# Mutating a minibinder against a Hyphomonadaceae nucleotidyltransferase family protein

The target is a nucleotidyltransferase family protein from Hyphomonadaceae.

Target sequence: MTARAFSPEVKASLLFTHEVLGESKAPWWLYGSAGRALLDVPSIIVRDIDILLSSEDALRLSQRTGWRNDADGGTDRFRSEHFIRQAPYGIDIEFMAGMQVQKHGHWSDFSFQTSRVVDFEGRAFRVPDLSEYLNMLDVSIGRRTQNVSR

Starting binder: MSAVERRIEELKERFGEENLNLIPIPGYTLLVFPLEDRVEIYLADHERGTVEPITFDEAMRLVKAYDASQ

This is the structural model for those sequences.
Amino acid sequence: MTARAFSPEVKASLLFTHEVLGESKAPWWLYGSAGRALLDVPSIIVRDIDILLSSEDALRLSQRTGWRNDADGGTDRFRSEHFIRQAPYGIDIEFMAGMQVQKHGHWSDFSFQTSRVVDFEGRAFRVPDLSEYLNMLDVSIGRRTQNVSR
Amino acid sequence: MSAVERRIEELKERFGEENLNLIPIPGYTLLVFPLEDRVEIYLADHERGTVEPITFDEAMRLVKAYDASQ
């Protein structure tokens, strides 16, 4: 665990995220720039906090908080069953569940299969391997995979 | 600013800073731009001072090698 000095907003948002997910029954992941910032020392700028969790836990989160599920059917390439966005400290915290991606006219489920556990201020965060993060970035735009290969 | 940093700023202008995702690994940084219909990936090699395009498969092999070394 690095002793990096996150902005007060990022720190507060990470601690808040961990607390509101404390009743989760399945694993959840911190991915994106925040997940990488916890693993690496270098100057990764954290613009938002990205969470992938189970659909059941996302539903329970909405029920206990009253937060609205803003999932809107996504795009023709990427969608989720649940999407909750909150910014209690001025940066977005995005909770996503039931993530699906379309390739060749077929929707399939996306989930992380790896985890690196990182401690931040006594709280454990689960971060996926880089290959899974890179794959997520690709599948989120993967509608025309046959035409991007050149 | 360094040659690498200057090149990165050019790529941000070309592909949109809002689309940029950085994946730093020792000695390198992957610059990943998920666009409307494709992903554009560049490899910044900090030792050589270069920023060159790479394919998704090449980037995946690099990150898998790093993942395995952990």

All structures and binding effects here are computed, not measured.

## Trial 1: P to V at position 24

Binder P24, in the first strand, rests against target I44. With valine here, the binder is predicted to outbind the starting design, so this becomes the working design. V24 packs against target V41, and binder E17 gains a salt bridge to target R47. Valine probably suits the strand better than proline while still offering a nonpolar surface.

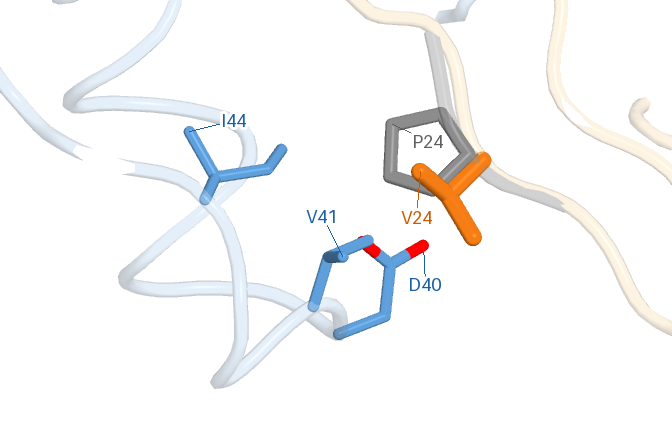
P to V at position 24, with the old side chain gray, the new one orange and target D40, V41 and I44 blue. These views use one predicted model apiece and draw its polar contacts as dashes; the text counts only contacts that most of the models share.

## Trial 2: P to Q at position 34

Binder P34, in the second strand, only grazes target L137 and I141. The prediction is that glutamine strengthens binding, and it is carried forward. Q34 packs against target L137 and hydrogen bonds to its backbone and to target S140, which likely explains the gain. Elsewhere, binder L20 gains a backbone hydrogen bond to target R47, while binder N21 loses its bond to target Y133.

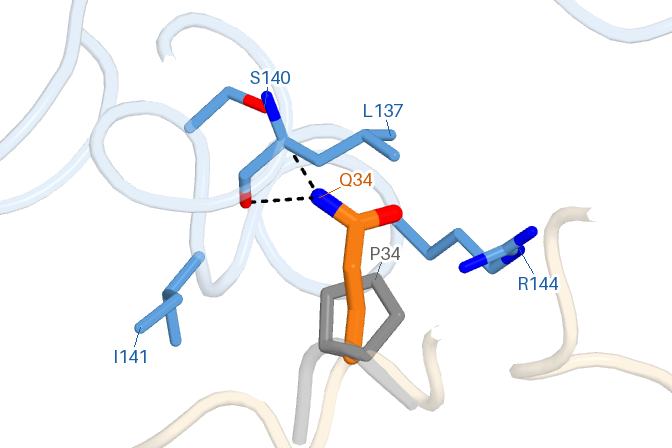
P to Q at position 34, beside target L137, S140, I141 and R144.

## Trial 3: F to I at position 56

Binder F56, in the second helix, lies against target L134 and D138. With isoleucine, predicted affinity drops sharply, so F56 stays. I56 reaches only D138, and binder I23 and V32 also lose target L134, while the first strand picks up contacts with target S43 and I44. The smaller side chain seems to unsettle the whole hydrophobic cluster.

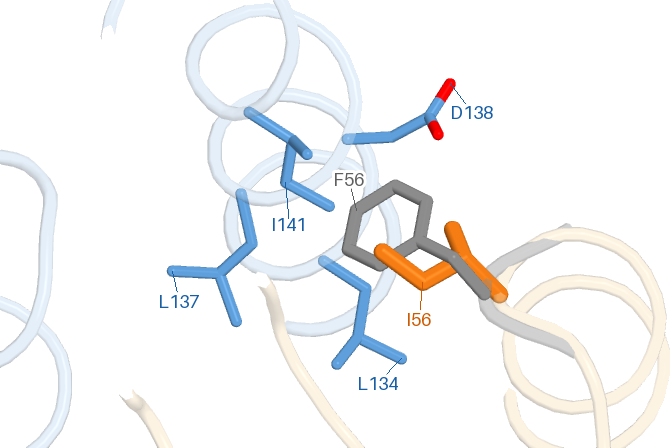
F to I at position 56, near target L134, L137 and D138, with the old binder overlaid on the new pose.

## Trial 4: Q to L at position 34

Binder Q34 hydrogen bonds to target S140 and the L137 backbone. Modelled with leucine, the binder underperforms the working design, which keeps Q34. L34 still packs against L137, but both hydrogen bonds vanish, as does the one from binder L20 to target R47. Packing alone is apparently a poor substitute.

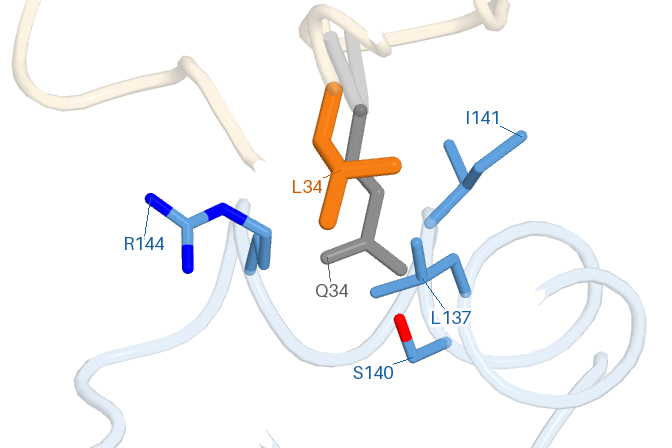
Q to L at position 34, beside target L137, S140, I141 and R144.

## Trial 5: K to R at position 64

Binder K64, in the second helix, leans on target S131. With arginine included, the binder is expected to track the working design closely, and K64 remains. R64 hardly reaches S131, suggesting that this contact contributes little.

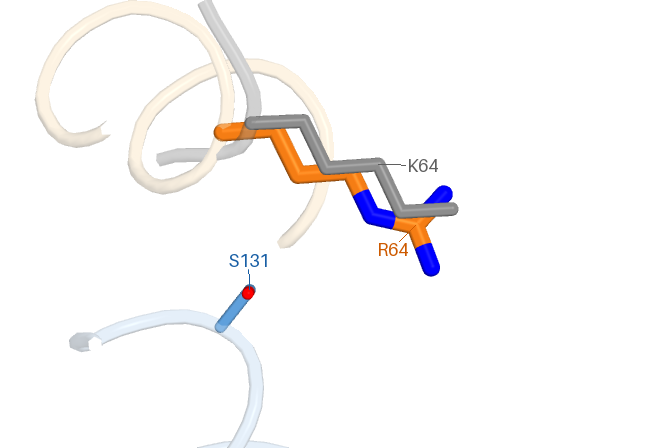
K to R at position 64, next to target S131.

## Trial 6: D to G at position 37

Binder D37 sits in a loop, brushing target R77 and I141. Glycine is predicted to weaken binding and is not kept. G37 makes the same faint contacts, so they don't explain the result. One possibility is that glycine makes the loop too flexible.

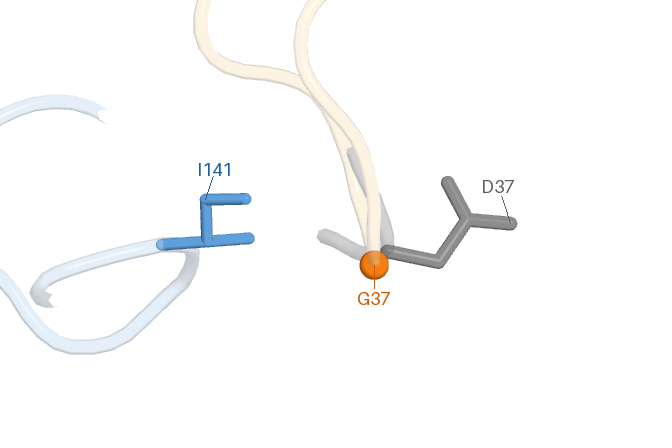
D to G at position 37, near target I141.

## Trial 7: L to D at position 20 and L to M at position 35

Binder L20, in the first strand, makes a backbone hydrogen bond to target R47, and binder L35, in a loop, skims target I141. Under these mutations, computed affinity falls steeply, and both are dropped. The model finds no reliable binding pose. Aspartate, a poor strand former, may be responsible, but neither mutation is tested alone.

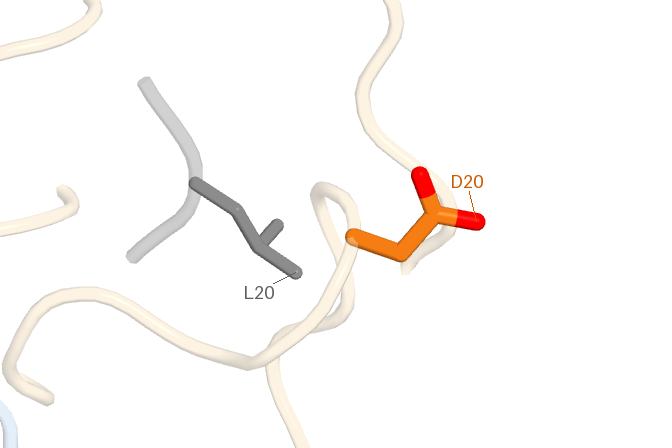
L to D at position 20, with the variant overlaid on the earlier pose and no target residue near enough to draw.

## Trial 8: Q to I at position 34

Binder Q34 packs against target L137 and bonds to its backbone and to target S140. Modelled with isoleucine, the binder falls far behind the working design, so Q34 stays. Like leucine, I34 keeps the packing but loses both hydrogen bonds, and binder L20 again loses target R47. This points to a need for the amide, though the contacts don't show why isoleucine costs more.

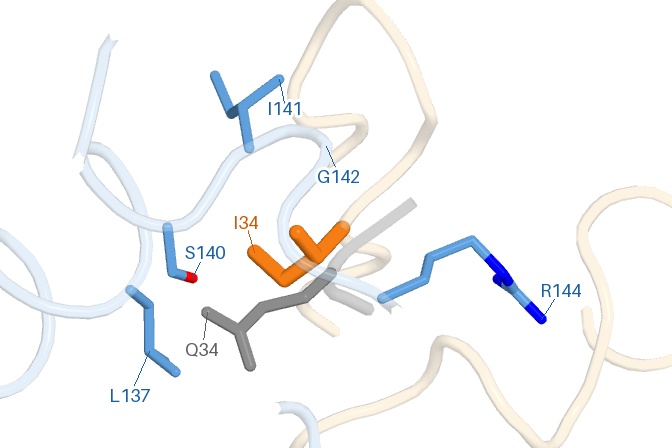
Q to I at position 34, among target L137, S140, I141, G142 and R144.

## Trial 9: V to H at position 39

Binder V39, in the third strand, sits against target I141. As long as histidine is included, the binder is predicted to underperform the working design, which retains V39. H39 trades I141 for packing against target L137 and D138 and a hydrogen bond to the L137 backbone, while binder V32 loses target L134. The new contacts apparently don't repay the lost nonpolar packing.

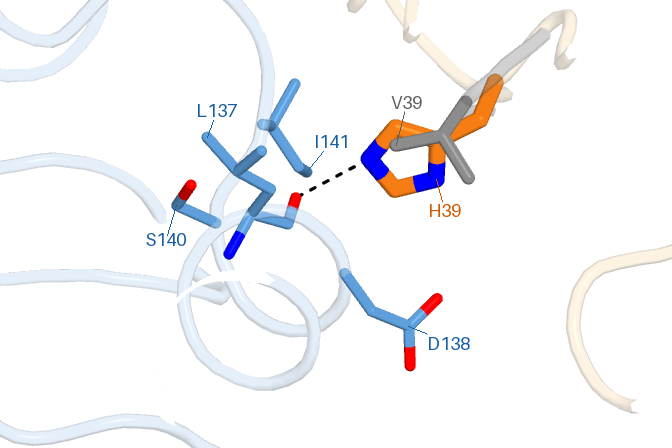
V to H at position 39, near target L137, D138, S140 and I141.

## Trial 10: D to T at position 67 and Q to Y at position 70

Binder D67, in the second helix, packs against target D129 and L130 and hydrogen bonds to the L130 and S131 backbone and the S131 side chain. Binder Q70, the last residue, touches target R116. The prediction is that this pair greatly weakens binding, and neither is kept. No dependable pose emerges. Losing the D67 bonds is a plausible cause, although the tyrosine could also contribute.

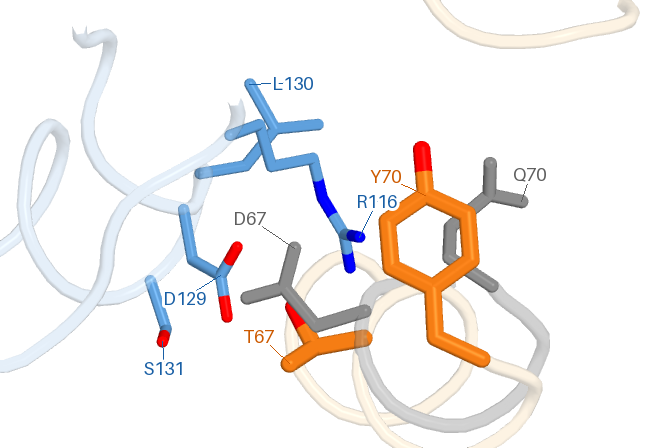
D to T at position 67 and Q to Y at position 70, overlaid on the earlier pose near target R116, D129, L130 and S131.

## Trial 11: L to Y at position 35 and D to F at position 37

Binder loop residues L35 and D37 both graze target I141, and D37 also brushes target R77. Under these mutations, predicted affinity hardly moves, and the working design stands. Y35 has no consistent contact, F37 keeps the same faint ones, and binder Q34 adds packing against I141. The rings probably bury too little surface to help.

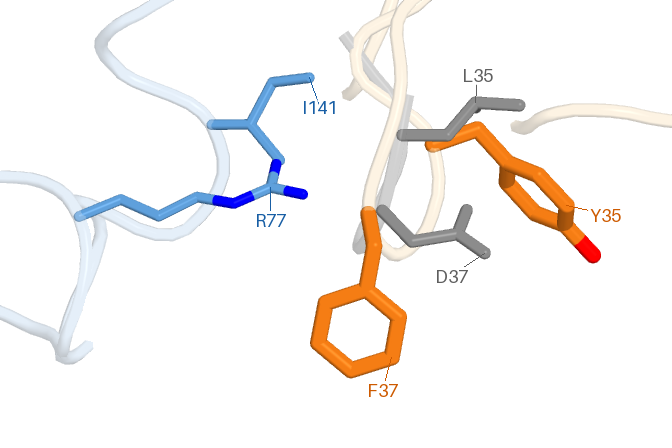
L to Y at position 35 and D to F at position 37, with target R77 and I141.

## Trial 12: D to W at position 67

Binder D67 hydrogen bonds to target L130 and S131, despite the nearby negative charge of target D129. Modelled with tryptophan, the binder badly underperforms the working design, so D67 stays.

W67 packs against target L39, R116, D129 and L130 and hydrogen bonds to D129, but the original bonds are gone. Binder L20 also loses target R47, and binder Q70 loses R116. It seems that a small carboxylate bonding to the start of a target helix is worth more than broad packing.

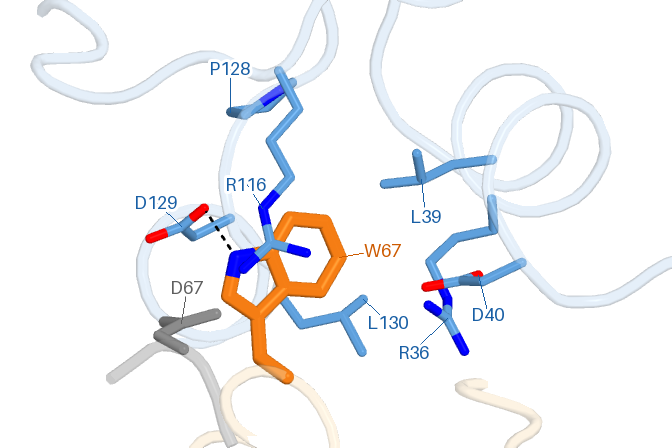
D to W at position 67, among target L39, R116, D129 and L130.

## Trial 13: I to Y at position 23 and D to H at position 67

Binder I23, in the first strand, nestles against target L130, Y133 and L134, while binder D67 bonds to L130 and S131. With both mutations, the binder is expected to trail the working design by a wide margin, and they are discarded. It cannot be placed reliably on the target. Tyrosine may crowd the hydrophobic patch and histidine may break the hydrogen bonds, but their effects can't be separated.

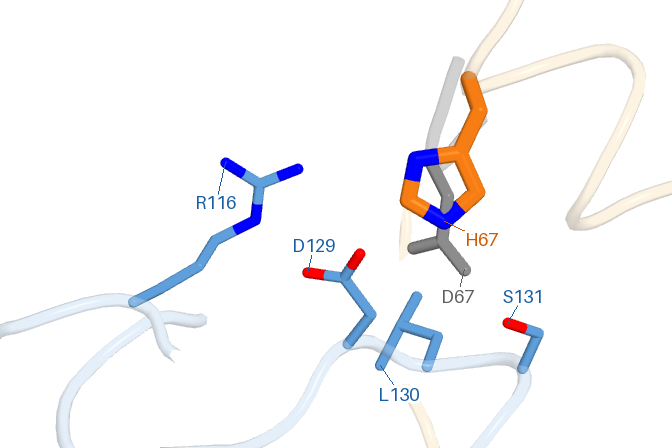
D to H at position 67, overlaid on the earlier pose near target R116, D129, L130 and S131.

## Trial 14: E to F at position 17

Binder E17, in a loop, now makes only marginal contact with target R47. Phenylalanine is predicted to leave binding about unchanged, and E17 remains. F17 is just as marginal, so this position looks peripheral.

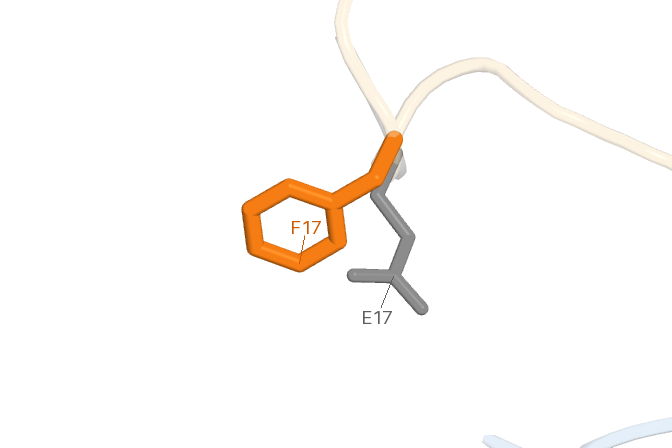
E to F at position 17, with no target residue close enough to show.

## Trial 15: I to R at position 41 and Q to H at position 70

Binder I41, in the third strand, scarcely reaches target L134, and binder Q70 rests on target R116. Under these mutations, predicted affinity moves upward, and both join the working design.

R41 forms a salt bridge with target D138, and H70 makes a backbone hydrogen bond with R116. Binder Y66 gains a hydrogen bond to target D40, while binder V32 loses L134. Charge pairing beside the hydrophobic patch is an appealing explanation, but neither mutation can be credited alone.

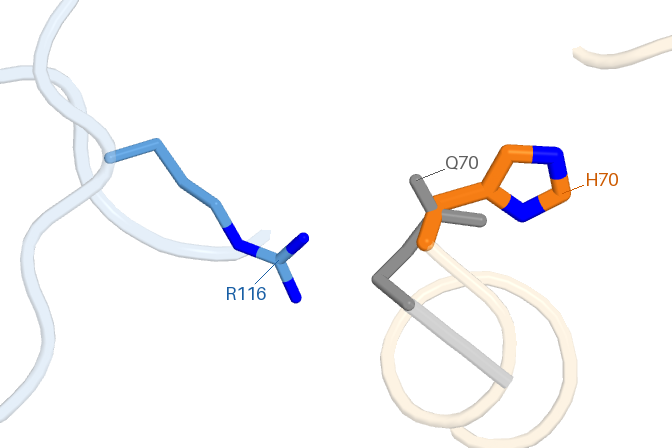
Q to H at position 70, beside target R116.

## Trial 16: E to T at position 36

Binder E36, in a loop, lightly touches target I141. Modelled with threonine, the binder performs like the working design, which keeps E36. T36 makes the same light contact, and binder E18 loses a backbone hydrogen bond to target R144, apparently at little cost.

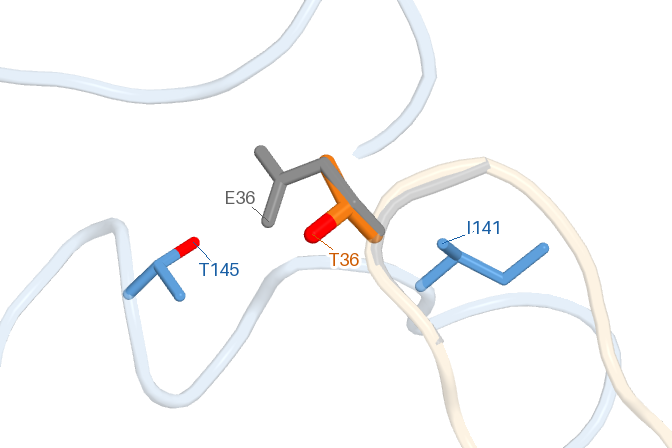
E to T at position 36, near target I141 and T145.

## Trial 17: K to Q at position 64

Binder K64 still rests against target S131. With glutamine there, the binder is predicted to roughly match the working design, and K64 stays. Q64 only grazes S131. Binder D67 gains a salt bridge to target R116, and binder H70 swaps its backbone bond to R116 for packing. As with arginine, loosening this S131 contact seems to matter little.

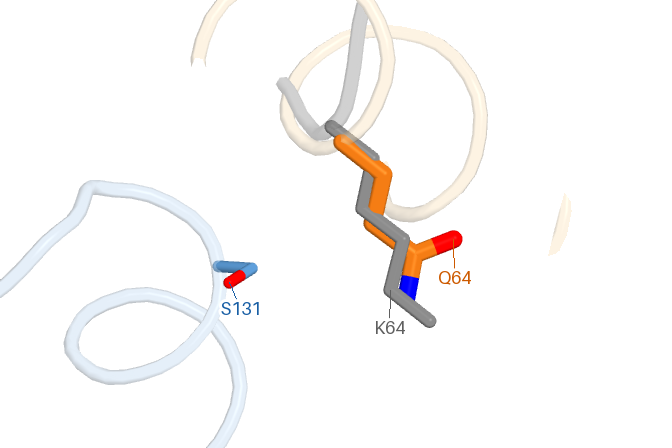
K to Q at position 64, next to target S131.

## The final design

The best design carries P to V at position 24, P to Q at position 34, I to R at position 41 and Q to H at position 70. It is predicted to bind far better than the start, with a confidently modelled interface.

Final binder: MSAVERRIEELKERFGEENLNLIVIPGYTLLVFQLEDRVERYLADHERGTVEPITFDEAMRLVKAYDASH

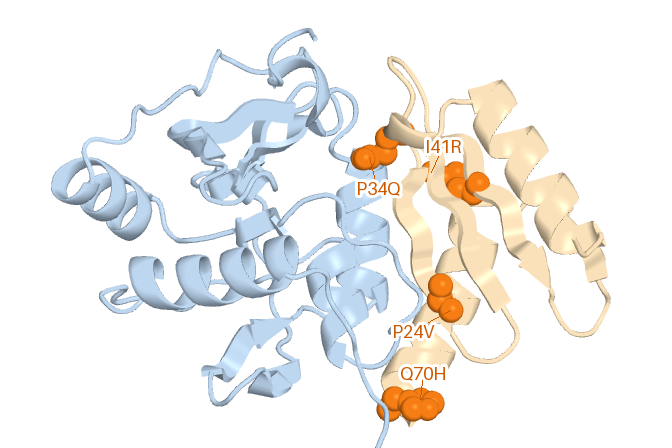
The final complex, with the target pale blue, the binder pale orange and the side chains that differ from the start as orange spheres.

## What this target wants

The predictions favor nonpolar cover over target L130, Y133, L134 and L137, supplied by binder I23, L30, V32, F56, M60 and V63. Position 56 prefers phenylalanine to the smaller isoleucine. On the flanks, valine suits binder position 24, against target V41 and I44, and position 39, against target I141.

They also favor two precise polar anchors: the amide of binder Q34 at target L137 and S140, and the carboxylate of binder D67 at target L130 and S131. Binder R41 and H70, facing target D138 and R116, are favored as a pair.

The models argue against nonpolar replacements at binder position 34, bulk at 67, histidine at 39 and glycine at 37. D20 and Y23 are suspect, though each appears only alongside another mutation. The mutations tried at 17, 36 and 64, and the aromatic pair at 35 and 37, offer no predicted gain.